# Mutational analysis of a minibinder designed against ParE

Target, plasmid stabilization system protein ParE from Candidatus Kentron sp. DK: MMAKLYFTERYKRDLLRIYKTSLRDFGYGTAQKTMRQIRAVEARLREDELIGKTDPEHHSHRFSFVSIRNSQKLFFEKDGDVIYMVTAGHDHRNWKVLLKGLERYTDEQISKSKR

Starting binder, 84 residues: MSSFKEYFKKYKAEISELAKRIAKVMGGDAEEIMEALLKVTDGELELYLYMYIHDLANAKTDEETKEIGKKILKVIEEFEKRKQ

This is the structural model for those sequences.
Amino acid sequence: MMAKLYFTERYKRDLLRIYKTSLRDFGYGTAQKTMRQIRAVEARLREDELIGKTDPEHHSHRFSFVSIRNSQKLFFEKDGDVIYMVTAGHDHRNWKVLLKGLERYTDEQISKSKR
Amino acid sequence: MSSFKEYFKKYKAEISELAKRIAKVMGGDAEEIMEALLKVTDGELELYLYMYIHDLANAKTDEETKEIGKKILKVIEEFEKRKQ
């Protein structure tokens, strides 16, 4: 079952933005490669083959991440048996500010998923 | 470059079960739904299917399953229209 991996609405919008931006700027081949890399990371997280890291200094005490080299960071939180995919974007963003702003949102998404 | 189809191949049994859930709630033939899912090749529509399939896997009620199933079937319909 794919039920272990929960996509928040923000994460879905971020994936669509990443795809469309990559398609516009670099073409279909690059966009497909980027999405393949993201899906591979998601599959490994779902299968407990990848743990992720935290970086309290530059990101968050709360959210774990996986970096796709020279591409994207994927941020998530594990809660019980479910992995909540919270947001994604390129390496060079102010993640500390962005992730702090997503804590309440993430609480709401987790609460929604349990109802 | 067919990474989305490789994903479907890896999780074929799970996706087949989700197609059965759509057919149970909305009517139709689960195998036809599965075949239609596998035919979608438009990159944006493939991404929508990928996301909705995960939504469906996390659905807890028949009402949620029906709402997500409507979205999935609409993606298939949109793909078929674009192919024409």

The site comprised the target's N-terminal segment (Met1 to Phe7), a hydrophobic patch (Leu16, Tyr19, Met35) and charged helical residues (Lys12, Arg39, Glu42, Arg46, Glu47). The binder engaged it mainly through helices 1 and 3.

All structures and binding changes were computed predictions, not laboratory measurements. Each mutant was compared with its parent, the best design so far, which was retained unless stated otherwise. All mutations were in the binder.

Mutant 1 carried Lys10→Glu, Tyr11→Phe, Ala57→Leu and Lys60→Arg. In helix 1, Lys10 had formed a salt bridge and Tyr11 a hydrogen bond with target Glu47. Ala57 in helix 3 had touched target Met2, and loop residue Lys60 the backbone of target Ser113. A large loss was predicted. Glu10 and Phe11 contacted target Arg46, while Leu57 and Arg60 added hydrogen bonds involving backbone atoms. Losing both links to target Glu47 may have outweighed these additions.

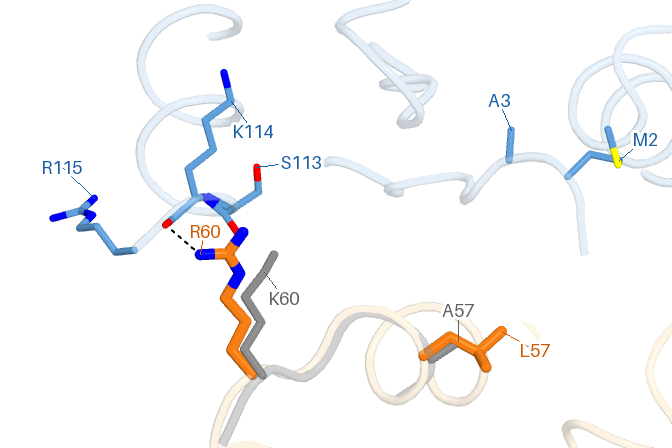
Lys60→Arg and Ala57→Leu, with old side chains in gray, new ones in orange, and target Met2, Ala3, Ser113, Lys114 and Arg115 in blue. Throughout, dashed lines are the polar contacts of just the one model drawn; the text counts only contacts that most of the models share.

Mutant 2 combined Lys10→Ala, Tyr50→Ala, His54→Asn and Asp55→Thr. Lys10 and Asp55 had paired with target Glu47 and Lys12, respectively, while Tyr50 and His54 in helix 3 lay against target Phe7. It scored far below the parent. No reliable complex was modelled, possibly because aromatic packing and salt bridges were removed together.

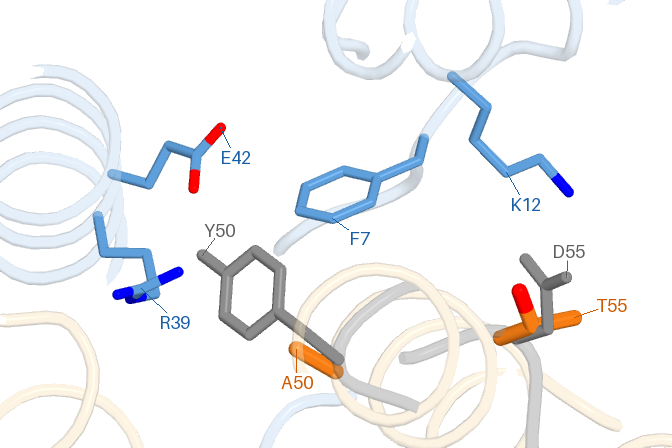
Asp55→Thr and Tyr50→Ala overlaid on the parent pose, with target Phe7, Lys12, Arg39 and Glu42.

Mutant 3 introduced Tyr11→Glu and Ile53→Val at two positions that had contacted target Met2. It was predicted to bind much more weakly. Glu11 formed a salt bridge with target Arg46, but Val53 made no stable contact and both links to target Glu47 disappeared. The new charge pair probably could not replace these links and the nonpolar cover over target Met2.

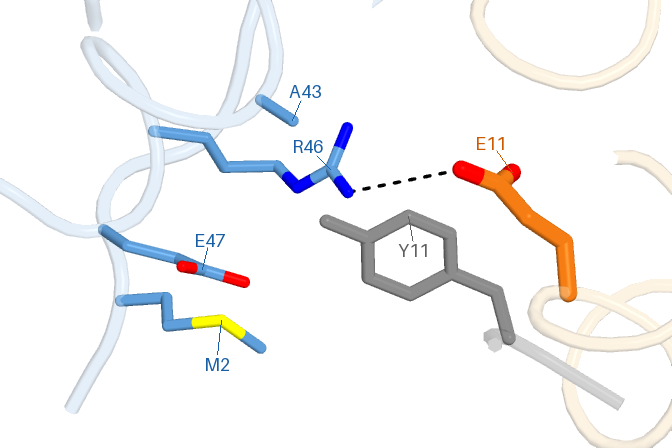
Tyr11→Glu with target Met2, Ala43, Arg46 and Glu47.

Mutant 4 contained Tyr7→Leu, Tyr11→Asn, Glu44→Gln and Ala57→Ile. Both tyrosines and Ala57 had surrounded target Met2, and Glu44 had paired with target Lys20. The combination was predicted to be strongly deleterious. The binder could not be placed with confidence, perhaps because its pocket for the methionine had been reshaped.

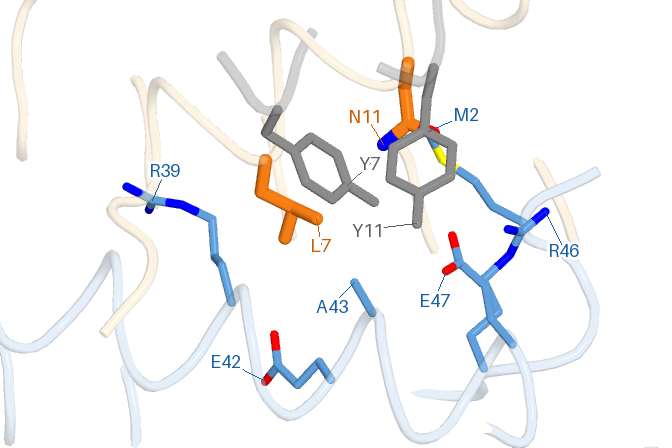
Tyr11→Asn and Tyr7→Leu overlaid on the parent pose, near target Met2, Arg46 and Glu47.

Mutant 5 carried Tyr11→Leu, Glu46→Trp, Tyr50→Met and Ala57→Phe. The tyrosines had hydrogen-bonded to target Glu47 and Glu42, respectively; Glu46 had grazed target Tyr28 and Gln32, and Ala57 had touched target Met2. It greatly underperformed in silico, with no dependable binding mode. Hydrophobic bulk was apparently a poor substitute for the tyrosines' polar contacts.

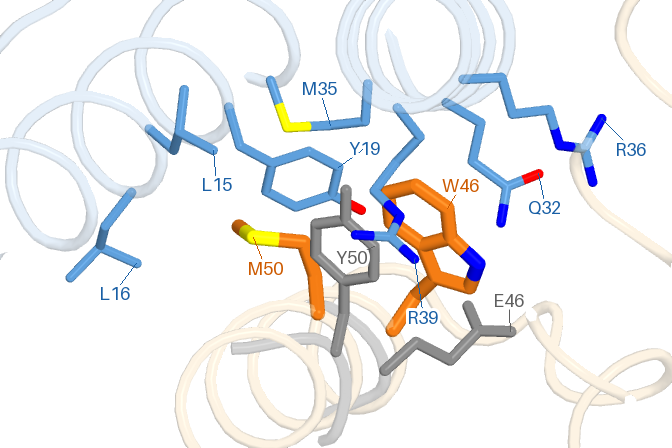
Tyr50→Met and Glu46→Trp near target Tyr19, Gln32, Met35 and Arg39.

Mutant 6 paired Glu14→Lys with Leu47→Thr. Glu14 in helix 1 had formed a salt bridge with target Arg46, and Leu47 in helix 3 had covered the hydrophobic patch. The predicted loss was large, and the binder's position uncertain. Either the charge reversal or the smaller, more polar threonine could have been responsible.

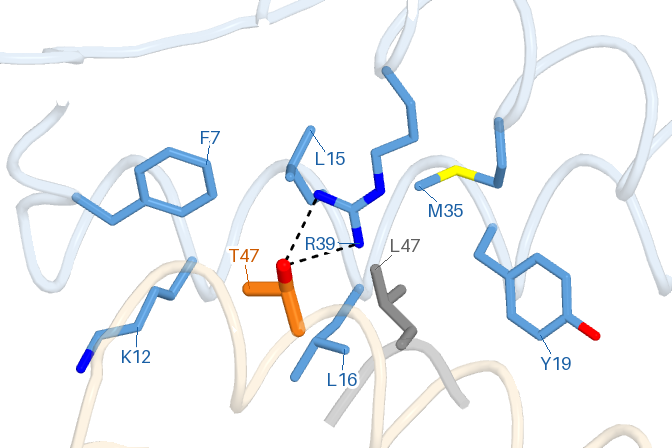
Leu47→Thr near target Leu15, Leu16, Tyr19 and Met35.

Mutant 7 introduced Thr41→Glu and Ala57→Ser. Loop residue Thr41 had only brushed target Tyr28, whereas Ala57 rested on target Met2. It scored above the parent, and both mutations were carried forward. Glu41 had no stable partner, Ser57 made a backbone hydrogen bond to target Lys4, and binder Lys60 lost its bond to target Ser113. These contacts did not clearly explain the gain.

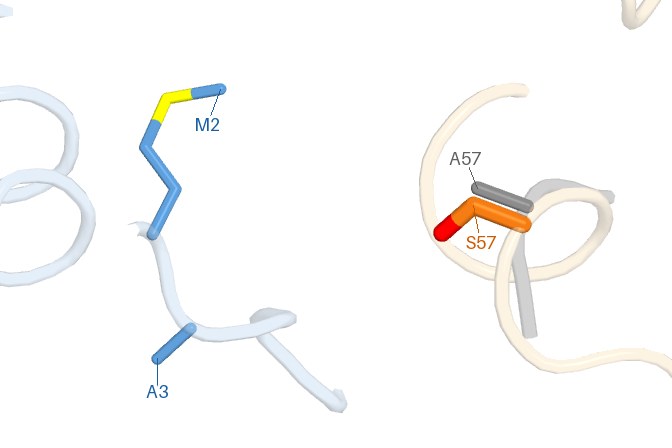
Ala57→Ser with target Met2 and Ala3.

Mutant 8 altered helix 3 with Gly43→Pro and Asp55→Arg. Gly43 had lightly touched target Tyr19, Tyr28 and Gln32, and Asp55 had paired with target Lys12. Much weaker binding was predicted, without a well-defined complex. Arginine may have repelled the lysine, and proline may have strained the backbone.

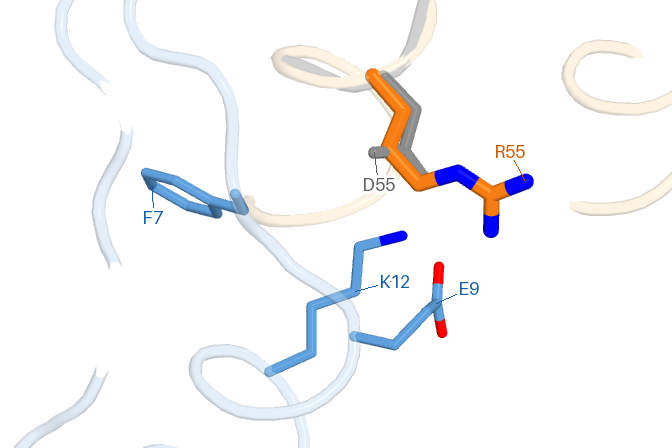
Asp55→Arg overlaid on the parent pose, with target Phe7, Glu9 and Lys12.

Mutant 9 combined Glu46→Arg and Tyr50→Gln. Glu46 had skimmed target Gln32, whereas Tyr50 had nestled among target Phe7, Arg39 and Glu42. It scored far below the parent and could not be reliably positioned. Loss of the aromatic ring seemed the likelier cause, although neither mutation was tested alone.

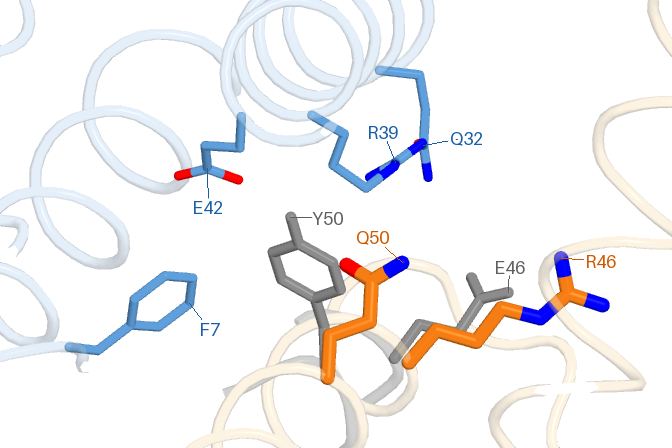
Tyr50→Gln and Glu46→Arg overlaid on the parent pose, with target Phe7, Gln32, Arg39 and Glu42.

Mutant 10 contained Tyr7→Met, Tyr11→Trp, Leu47→Tyr and Asn58→Asp. Tyr11 and, marginally, Tyr7 had contacted target Arg46; Leu47 had occupied the hydrophobic patch, and Asn58 had hydrogen-bonded to the backbone of target Leu5. The set was predicted to be highly deleterious. No trustworthy interface emerged, possibly because the larger rings at binder positions 11 and 47 did not fit.

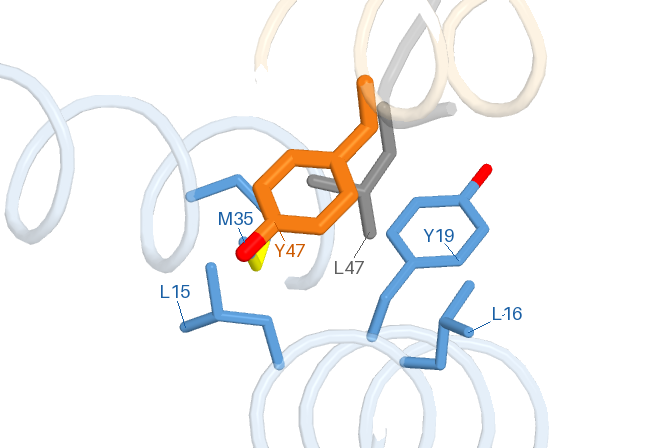
Leu47→Tyr overlaid on the parent pose, with target Leu15, Leu16, Tyr19 and Met35.

Mutant 11 carried His54→Asn and Asn58→His, where helix 3 had contacted the target strand from Leu5 to Phe7. It was predicted to bind more tightly and became the parent. Asn54 stayed against target Phe7 and hydrogen-bonded to target Arg46 and the Leu5 backbone. His58 bonded to the backbones of target Ala3 and Leu5 and lay against Ala3 and Tyr6. Satisfying these backbone groups probably offset the loss of polar contacts from binder Tyr11 and Glu14. His54→Asn had also appeared in mutant 2, showing that a losing combination can conceal an acceptable mutation.

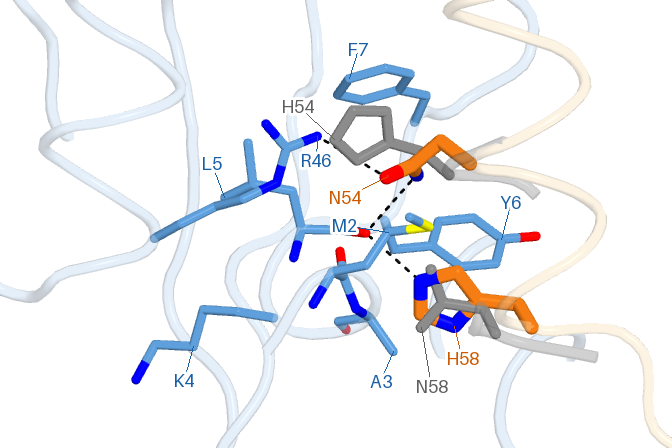
His54→Asn and Asn58→His with target Met2 to Phe7 and Arg46.

Mutant 12 combined Phe4→Tyr, Tyr7→His, Tyr48→Ser and Tyr50→Arg. Phe4 had grazed target Arg39, Tyr7 and Tyr48 had touched target Met2 and Leu16, respectively, and Tyr50 had hydrogen-bonded to target Glu42 and Arg46. It severely underperformed in silico, leaving the binding mode unresolved. Reduced packing and a new positive charge beside target Arg39 and Arg46 were plausible causes.

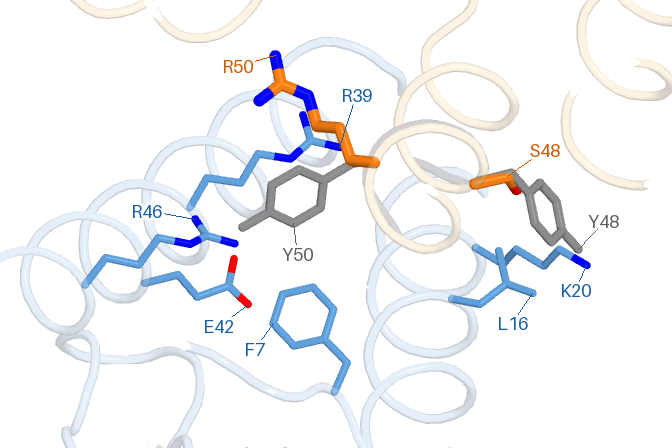
Tyr50→Arg and Tyr48→Ser overlaid on the parent pose, near target Phe7, Leu16, Arg39, Glu42 and Arg46.

Mutant 13 contained Met1→Gly, Ser2→Leu, Glu35→Lys and Met51→Leu. Binder Met1 had made a backbone hydrogen bond to target Arg36, which Ser2 brushed. Glu35 in helix 2 had no stable target contact, and Met51 had touched target Lys12. A gain was predicted, and all four mutations were kept. Leu2 made backbone hydrogen bonds with target Arg36 and Arg39 and rested on Arg39 and Ala40, while Leu51 contacted target Phe7, Lys12 and Leu16. Gly1 and Lys35 made little or no contact, so the leucines' nonpolar packing was the likeliest explanation, though neither was isolated.

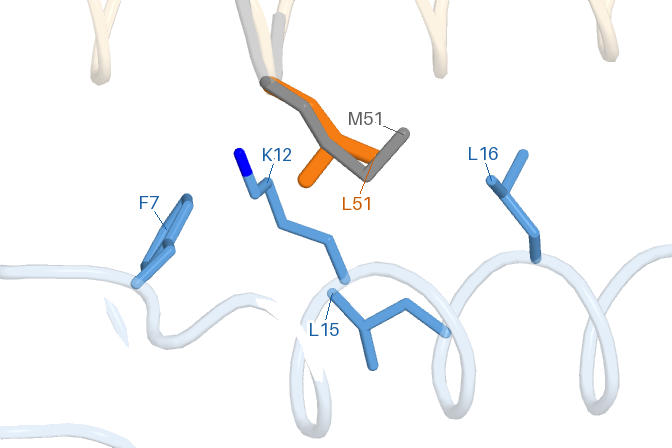
Met51→Leu with target Phe7, Lys12, Leu15 and Leu16.

Mutant 14 introduced Lys10→Gln and Glu14→Asn. Lys10 had lain against target Glu47, and Glu14 against target Met1 and Met2, hydrogen-bonding to the latter's backbone. The pair scored far below the parent. Neither amide held a stable contact, and binder Leu2 lost most of its interactions. The shorter, neutral side chains may have loosened helix 1 from the target.

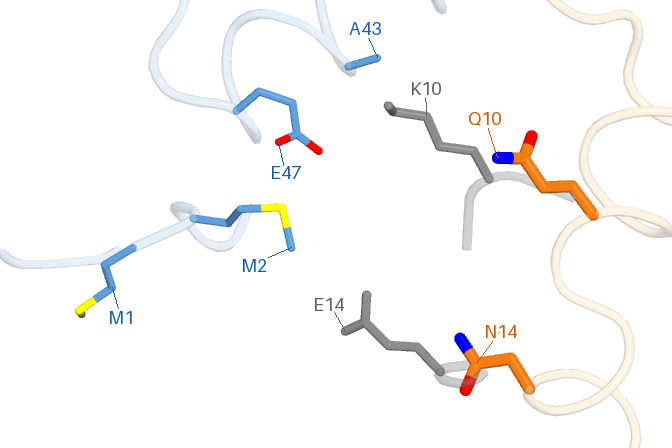
Glu14→Asn and Lys10→Gln with target Met1, Met2, Ala43 and Glu47.

Mutant 15 paired Leu2→Ile with Asn54→Gln. Leu2 had engaged target Arg36, Arg39 and Ala40, and Asn54 target Leu5, Phe7 and Arg46. The change was predicted to be roughly neutral and was not kept. Both replacements preserved these contacts, and Gln54 also reached the backbone of target Met2, suggesting that both positions tolerated similar chemistry.

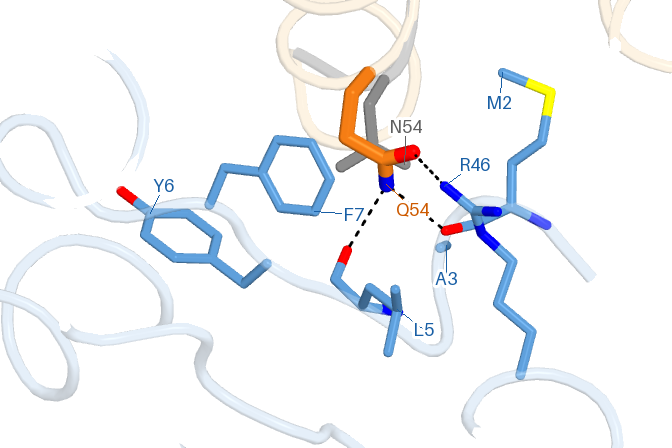
Asn54→Gln near target Met2, Leu5, Phe7 and Arg46.

Mutant 16 carried Leu2→Lys, Phe4→Leu, Glu44→Gln and Leu51→Pro. Leu2 and, marginally, Phe4 had contacted target Arg39; Glu44 had touched target Tyr19, and Leu51 target Phe7, Lys12 and Leu16. A large loss was predicted, with no reliable placement. Proline probably disrupted helix 3, and lysine may have been repelled by the target's arginines.

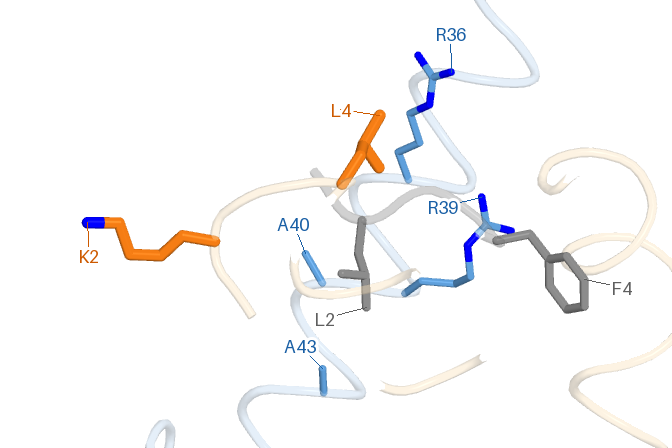
Leu2→Lys and Phe4→Leu overlaid on the parent pose, with target Arg36, Arg39, Ala40 and Ala43.

The best design was mutant 13, which included the mutations of mutants 7 and 11. It scored far above the starting binder and had a confidently predicted interface.

Final binder: GLSFKEYFKKYKAEISELAKRIAKVMGGDAEEIMKALLKVEDGELELYLYLYINDLSHAKTDEETKEIGKKILKVIEEFEKRKQ

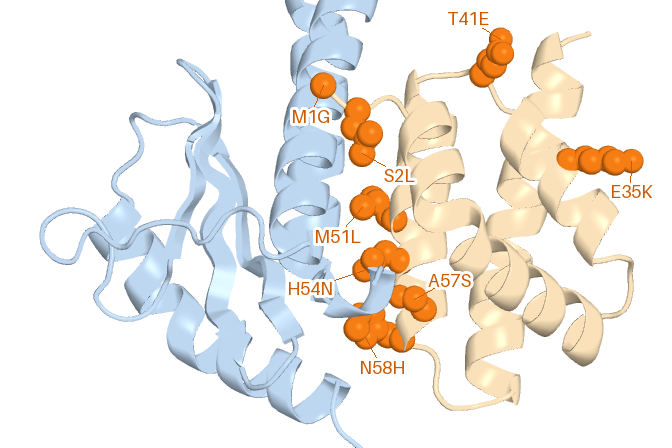
The final complex, with the target in pale blue, the binder in pale orange and side chains that differ from the start as orange spheres.

Overall, the predictions favored a core on binder helix 3: leucines at 47 and 51 against the target's hydrophobic surface, Tyr50 bridging target Glu42 and Arg46, and Asp55 opposite target Lys12. Along the target's N-terminal backbone they favored an amide at binder position 54, a small residue at 57 and histidine at 58. Binder Tyr7, Tyr11, Glu14 and Ile53 enclosed target Met2, binder Lys10 met target Glu47, and a branched aliphatic residue at binder position 2 suited target Arg39 and Ala40. Because mutations always came in groups, these assignments remained inferences. The predictions disfavored combinations that replaced binder Tyr11, Leu47 or Tyr50, removed or reversed the charges at 10, 14 or 55, or put proline in helix 3.